# Shaping a minibinder against CmtR

## The starting design and its site

The starting design is a helical minibinder of 93 residues, aimed at the HTH-type transcriptional regulator CmtR. Every structure and binding outcome here comes from computation, and none has been measured in an experiment.

Target sequence: MLTCDVRESALARLGRALADPTRCRILVALLDGVCYPGQLASHLGLTRSNVSNHLSCLRGCGLVVASYEGRQVRYALADSHLARALSELVQVVLAVDTGQPCGGEQTTFGDKDDVPASR

Starting binder sequence: SPARELDELGRELGFSREDRELFLRILRGEVPLSEVREAMRAIFERRKDRSPSPVEDGDFERVFFAALALGLSRERTEAISEAFFEVGREVLQ

Modelled complex:
Amino acid sequence: MLTCDVRESALARLGRALADPTRCRILVALLDGVCYPGQLASHLGLTRSNVSNHLSCLRGCGLVVASYEGRQVRYALADSHLARALSELVQVVLAVDTGQPCGGEQTTFGDKDDVPASR
Amino acid sequence: SPARELDELGRELGFSREDRELFLRILRGEVPLSEVREAMRAIFERRKDRSPSPVEDGDFERVFFAALALGLSRERTEAISEAFFEVGREVLQ
Repeated sequence: MLTCDVRESALARLGRALADPTRCRILVALLDGVCYPGQLASHLGLTRSNVSNHLSCLRGCGLVVASYEGRQVRYALADSHLARALSELVQVVLAVDTGQPCGGEQTTFGDKDDVPASR
Repeated sequence: SPARELDELGRELGFSREDRELFLRILRGEVPLSEVREAMRAIFERRKDRSPSPVEDGDFERVFFAALALGLSRERTEAISEAFFEVGREVLQ
């Protein structure tokens, strides 16, 4: 049985991972079945290095796992509960009051490449 | 050991003994960054004659994470891993 501290820590870790727009795009692509780094890079318009950096972060946070199939590497969401939760989260429509910042609109979380953050 | 693991990576990439040694020098920062692509081209031209199979995503990942594990800067990690993949694709096409 997980304690309250463990569950709160897991949520905070997930929240930090989700605060980066590029990691969100990668997670959504994984939900859609895009599981190879080269395809992620091509699909999202990112360099392979950028994708690998973000996958490394997601793996270190426990959100994705890598499986080697010979000379191919496949990534997947680490847990079916996570996949279902993300699947629901992407359906959420937020009513946003633009006069009240949520705290986390800092560009330091974003990819430094040319793609402007939508946030 | 890290040296043994890196030599095994070179072996799995299909590099000859001499080229595995050159590859290790590239990863250790002993080859100037301006010379890395030329060194990689020489390695892949020789590898092409022995094994023409293309480089794959898993090969890129292994080189990328090997460079990170050695503590290379982000700049060098990206330059080496992208040179490896781009040159390998150019030569082995």

The binder's helix 4 lies across a target surface made of helical residues, including R48, S49, S52 and N53, and strand residues Y68, V73 and Y75. The loop leading into helix 4 runs beside target R71, while helix 5 meets target R48 and S49. Each design below is made from, and compared with, the best one so far, called the template. Changes always refer to binder residues.

## Helices 4 and 5

With E61P, computed binding goes down. In helix 4, E61 rests against target P37 and V73 and hydrogen bonds to target S52 and Y75. Proline cannot make those side-chain bonds and tends to disrupt a helix, either of which could explain why the variant has no reliable pose.

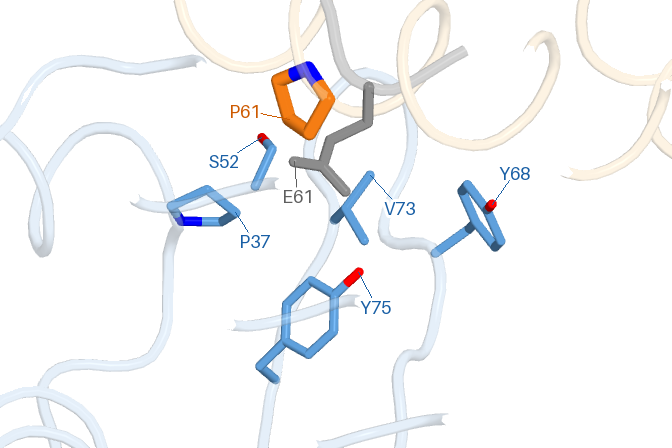
E61P near target P37, S52, Y68, V73 and Y75, with the old side chain gray, the new one orange and target residues blue. Here and below, any dashes link polar atoms that lie close in one sampled model; the description keeps to bonds found in a majority of the models.

F64H takes computed binding up. The phenylalanine, also in helix 4, lies against target S49, S52 and N53, all small and polar. Histidine keeps the contact with S49 and adds a hydrogen bond to N53, while binder E61 now packs against target Y75. A ring that can hydrogen bond seems to suit this patch better than a purely hydrophobic one. This design becomes the template.

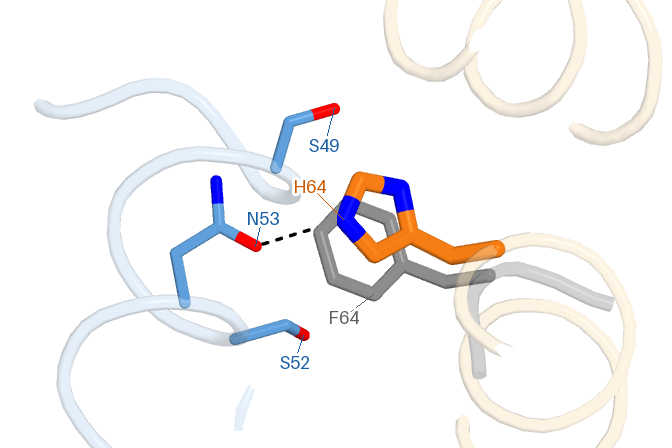
F64H beside target S49, S52 and N53.

For V55D/E61M/R74T, computed binding falls sharply, and no dependable pose emerges. V55 in the loop only grazes target R71, as R74 in helix 5 does target N53. E61, in this template, hydrogen bonds to target S52, Y68 and Y75. Methionine is a poor partner for those hydroxyls, making it the main suspect, though the three changes are not separated.

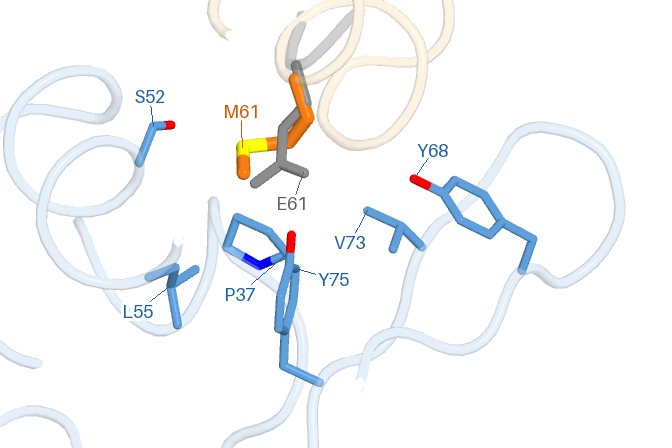
E61M among target P37, S52, L55, Y68, V73 and Y75.

V55F/F60M/E61D sends computed binding far down. The design enlarges a peripheral loop residue, removes the helix 4 ring that lies on target R48 and S49, and shortens the acid at 61. Lost packing and lost reach are both plausible causes, but the pose is too uncertain to distinguish them.

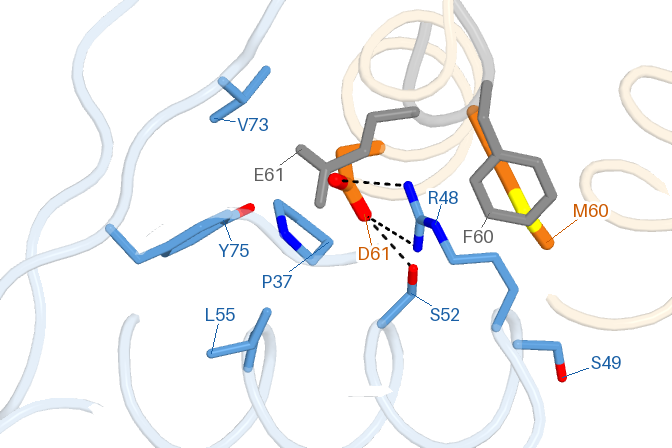
E61D and F60M with target P37, R48, S49, S52, V73 and Y75.

E82W on its own brings a large drop in computed binding. From helix 5, E82 hydrogen bonds to both the backbone and the side chain of target S49. Tryptophan loses the accepting oxygens and adds considerable bulk, probably a poor fit here. The model cannot place the variant with confidence.

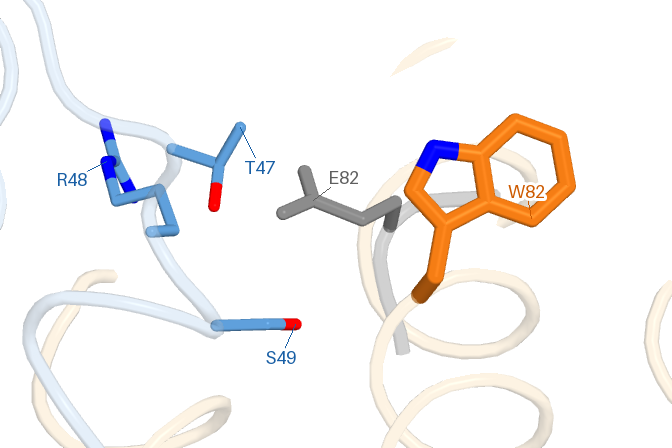
E82W next to target T47, R48 and S49.

With D59E/E61K/H64A, computed binding goes down steeply. All three positions are in helix 4. The design lengthens the acid that pairs with target R71, reverses the charge facing the target's hydroxyls, and deletes the histidine that bonds to target N53. Any of these could contribute, and there is no trustworthy pose to inspect.

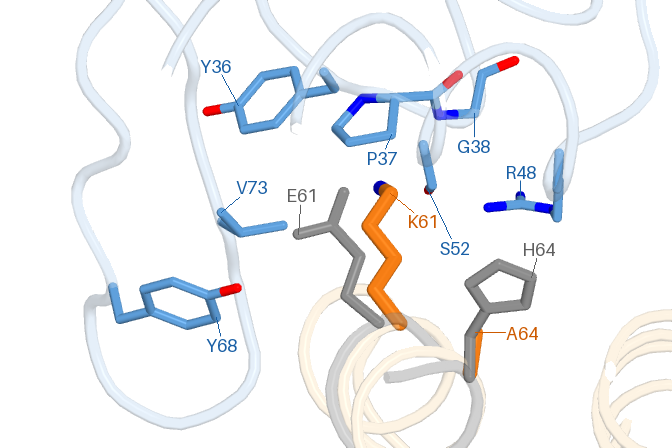
E61K and H64A, laid onto the earlier design's pose, near target P37, R48, S52, Y68 and V73.

E61D alone lowers computed binding. Aspartate still hydrogen bonds to target S52 and Y75 and gains a salt bridge with target R48, but loses the bond to Y68 and the packing on S52, V73 and Y75. Binder D57 and F85 also lose packing, on target P37 and R48 respectively. Charge alone is apparently not enough, and glutamate's extra methylene may supply both reach and contact surface. The drop is smaller than for V55F/F60M/E61D, suggesting that the other changes there carried a cost too.

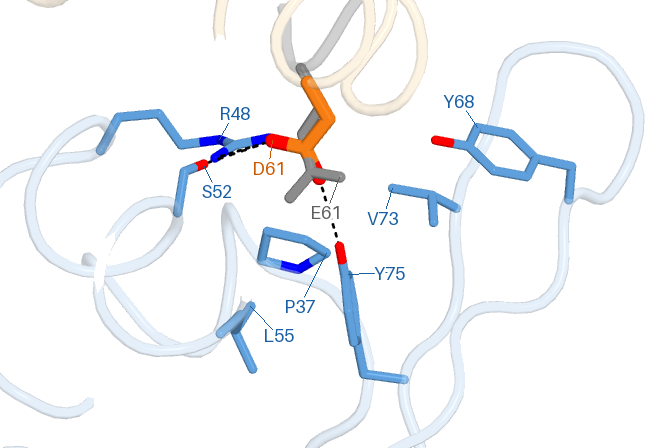
E61D among target P37, R48, S52, Y68, V73 and Y75.

## Around target R48 and R71

Computed binding goes up with R89E. In helix 5, R89 puts a positive charge close to target R48. The glutamate makes only marginal contact with R48 and forms no salt bridge, so the gain probably comes from relieving repulsion, perhaps helped by attraction at a distance. R89E joins F64H in the template.

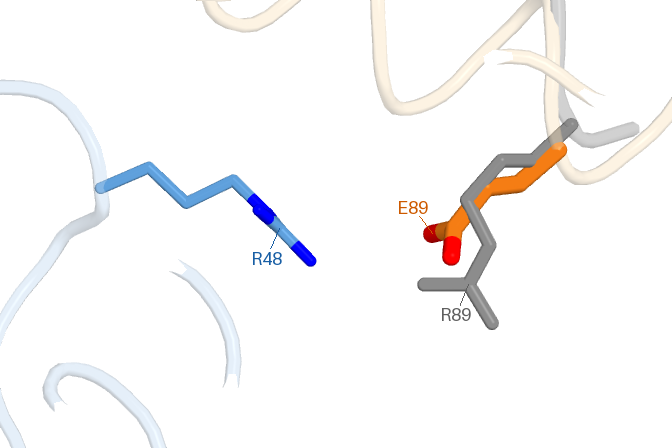
R89E and target R48.

R47L/S53E/P54L raises computed binding. Binder R47, in helix 3, sits near the like charge of target R71, whereas the leucine makes no lasting target contact. In the loop, the hydrogen bond from binder S53 to R71 gives way to a salt bridge from E53. Position 54 keeps its backbone hydrogen bond to R71. More negative surroundings should suit this arginine, although no single change can be credited. All three are carried forward.

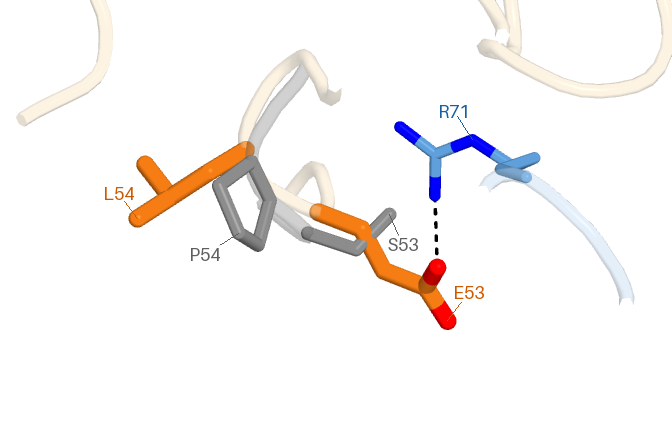
S53E and P54L beside target R71.

## The entry to helix 4

E56Q/G58D/E61N pulls computed binding far down and leaves the pose unresolved. E56 in the loop lies against target R71, and G58 in helix 4 bonds to it backbone to backbone. The design neutralizes the first and adds a charged side chain to the second. It also makes 61 shorter and neutral, and since shortening alone was costly, that probably contributes.

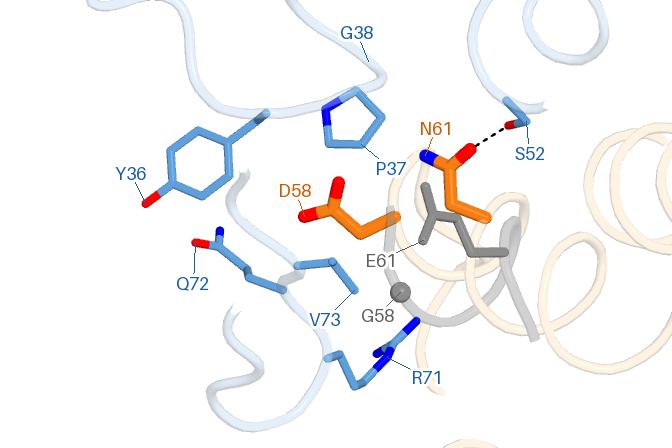
E61N and G58D with target P37, G38, S52, R71, Q72 and V73.

D57E keeps the charge, yet computed binding drops a long way. At the start of helix 4, either acid packs on target P37, hydrogen bonds to the backbone of target G38 and forms a salt bridge with target R48. The contacts do not explain the loss. The longer chain may hold the same partners with poorer geometry, or cap the binder's helix less well.

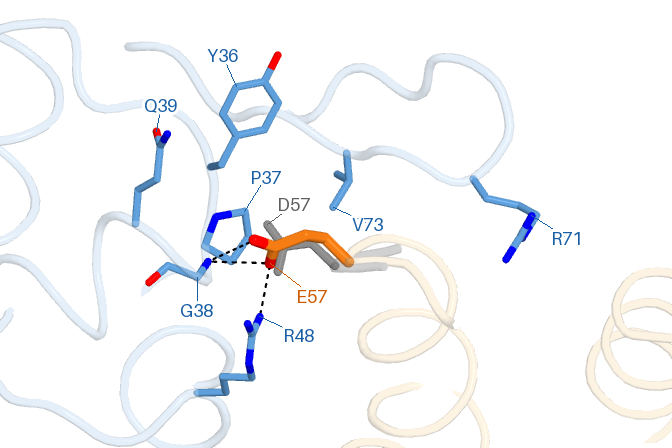
D57E near target P37, G38 and R48.

## The face opposite target R48 to N53

Under E12Q/E78L/E82T, computed binding goes down heavily. Position 12, in helix 1, just brushes target R71 before and after. In helix 5, E78 lies on target S49 and hydrogen bonds to target N53, but leucine only packs on N53. T82 bonds to N53, giving up E82's bonds to S49 and the backbone of target R48.

The interface shifts as well: binder F60 leaves R48 and S49 for target S52, and binder E61 gains a salt bridge with target R59. These new contacts do not appear to compensate. Losing the hold on S49 fits the E82W result, though the other changes may share the cost.

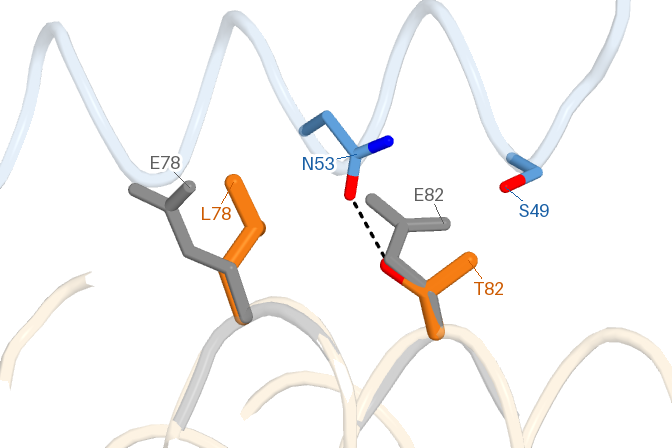
E82T and E78L near target S49 and N53, with the old binder laid onto the new pose.

A steep fall in computed binding follows F60Y/S81A/F85Y. Y60 still lies on target R48 but trades target S49 for S52. In helix 5, A81 loses serine's faint contact with S49, and Y85 no longer holds against R48 as F85 does. Binder H64 also comes off S49, and E82 loses its bond to the R48 backbone. The added hydroxyls may unsettle the rings around R48, but neither is tested alone.

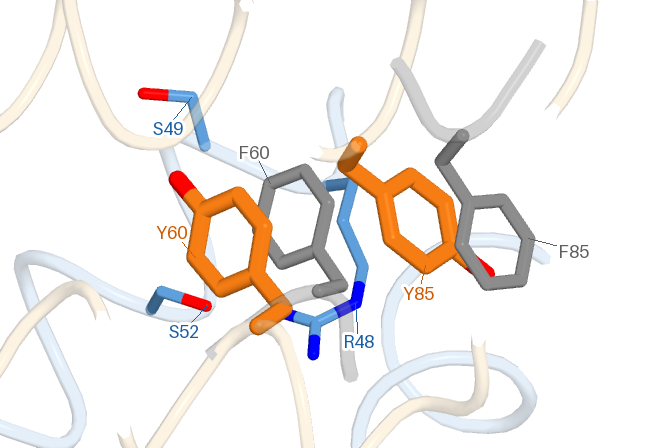
F60Y and F85Y with target R48, S49 and S52.

F60E takes computed binding down by a wide margin, with no credible pose. An acid beside target R48 looks reasonable, given R89E. But F60 lies directly against R48 and S49, and an aromatic ring can pack along an arginine side chain. That surface seems to matter more here than an opposite charge.

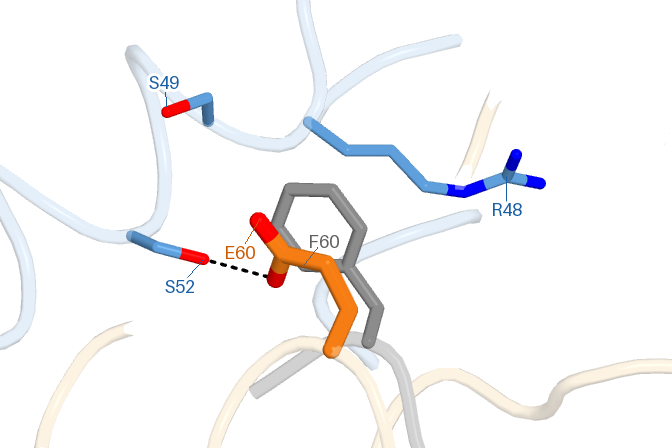
F60E beside target R48, S49 and S52.

E56A/F60Y/L68I leaves computed binding much lower and the placement uncertain. Alanine removes the loop side chain that rests on target R71, tyrosine adds a hydroxyl to the ring on target R48 and S49, and isoleucine replaces a helix 4 leucine that scarcely reaches target N53. Both designs containing F60Y fare poorly, which casts suspicion on it without isolating it.

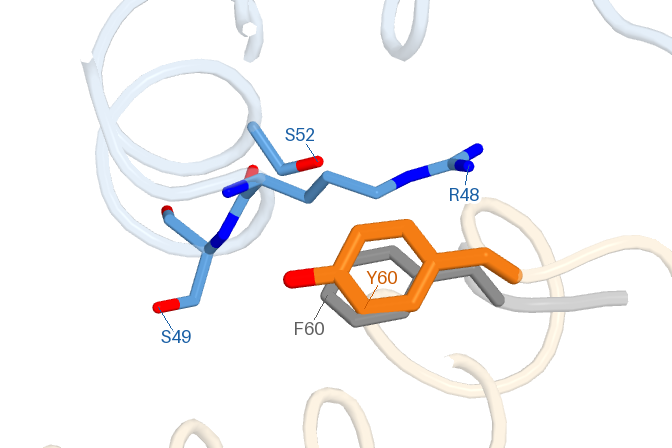
F60Y near target R48, S49 and S52.

## Beside target G38 and R71

With G58N, computed binding stays about level. Asparagine preserves the backbone hydrogen bond to target R71 and adds packing against target Y68, R71, Q72 and V73, while binder D59 loses its packing on R71. There is evidently room for this side chain, but additional contact need not bring a predicted gain. The template keeps glycine.

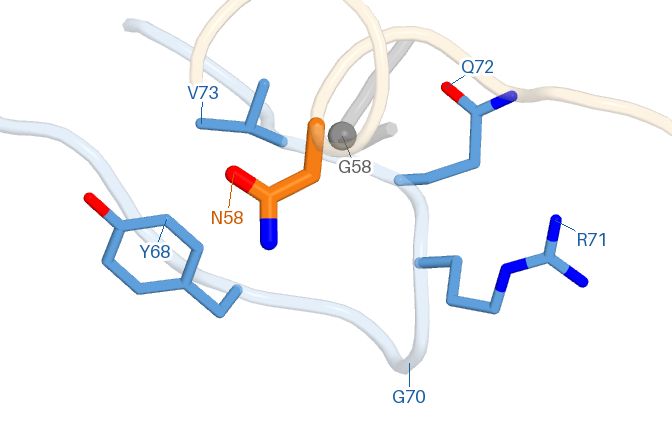
G58N among target Y68, G70, R71, Q72 and V73.

For E12L/D57G/F85N, computed binding goes far down, and the model settles on no firm pose. E12 is only at the fringe of target R71. Glycine, however, removes the side chain with which D57 engages target P37, G38 and R48, and asparagine removes the F85 ring from R48. Weakening the hold on that arginine at both positions is a likely explanation, though the individual effects are unknown.

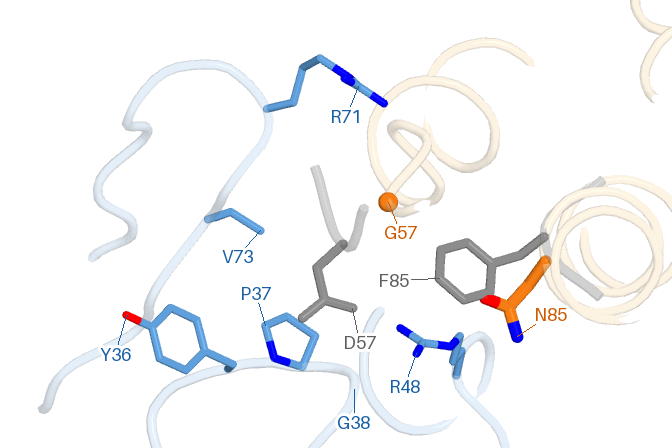
D57G and F85N, laid onto the earlier design's pose, near target P37, G38 and R48.

## What the target wants

The best design combines R47L, S53E, P54L, F64H and R89E. Its computed binding is far above that of the start, and its interface is predicted with confidence.

Final binder sequence: SPARELDELGRELGFSREDRELFLRILRGEVPLSEVREAMRAIFERLKDRSPELVEDGDFERVHFAALALGLSRERTEAISEAFFEVGEEVLQ

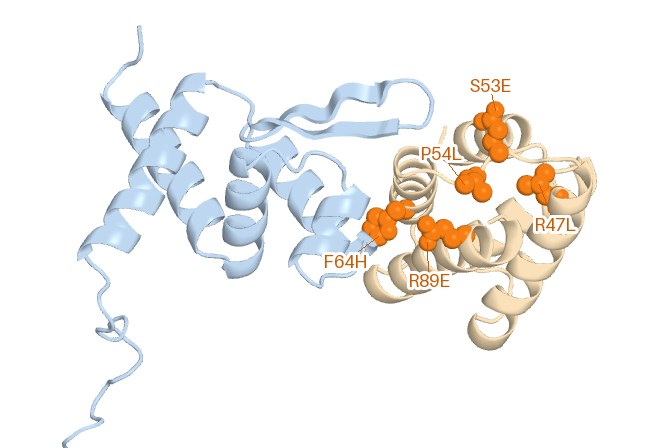
The whole final complex, with the target pale blue, the binder pale orange and side chains that differ from the start as orange spheres.

The predictions favor acids of particular lengths at the core of the binder's interface: aspartate at 57 for target G38 and R48, and glutamate at 61 for target S52, Y68 and Y75. Helix 5 engages target S49 and N53 through E82 and E78, with the clearer evidence for E82. Histidine at 64 is preferred to phenylalanine on the same polar patch.

Against target R48, the predictions favor keeping phenylalanine at 60 and, less certainly, at 85, with glutamate rather than arginine at 89. Target R71 is held by binder E53 and D59 and by the backbone at 54 and 58, where 58 accepts glycine or asparagine.

The things to avoid, by these predictions, are positive charges near the target's R48 and R71, an acid in place of the ring at 60, tryptophan at 82, and the seemingly conservative exchange of aspartate and glutamate at 57 or 61.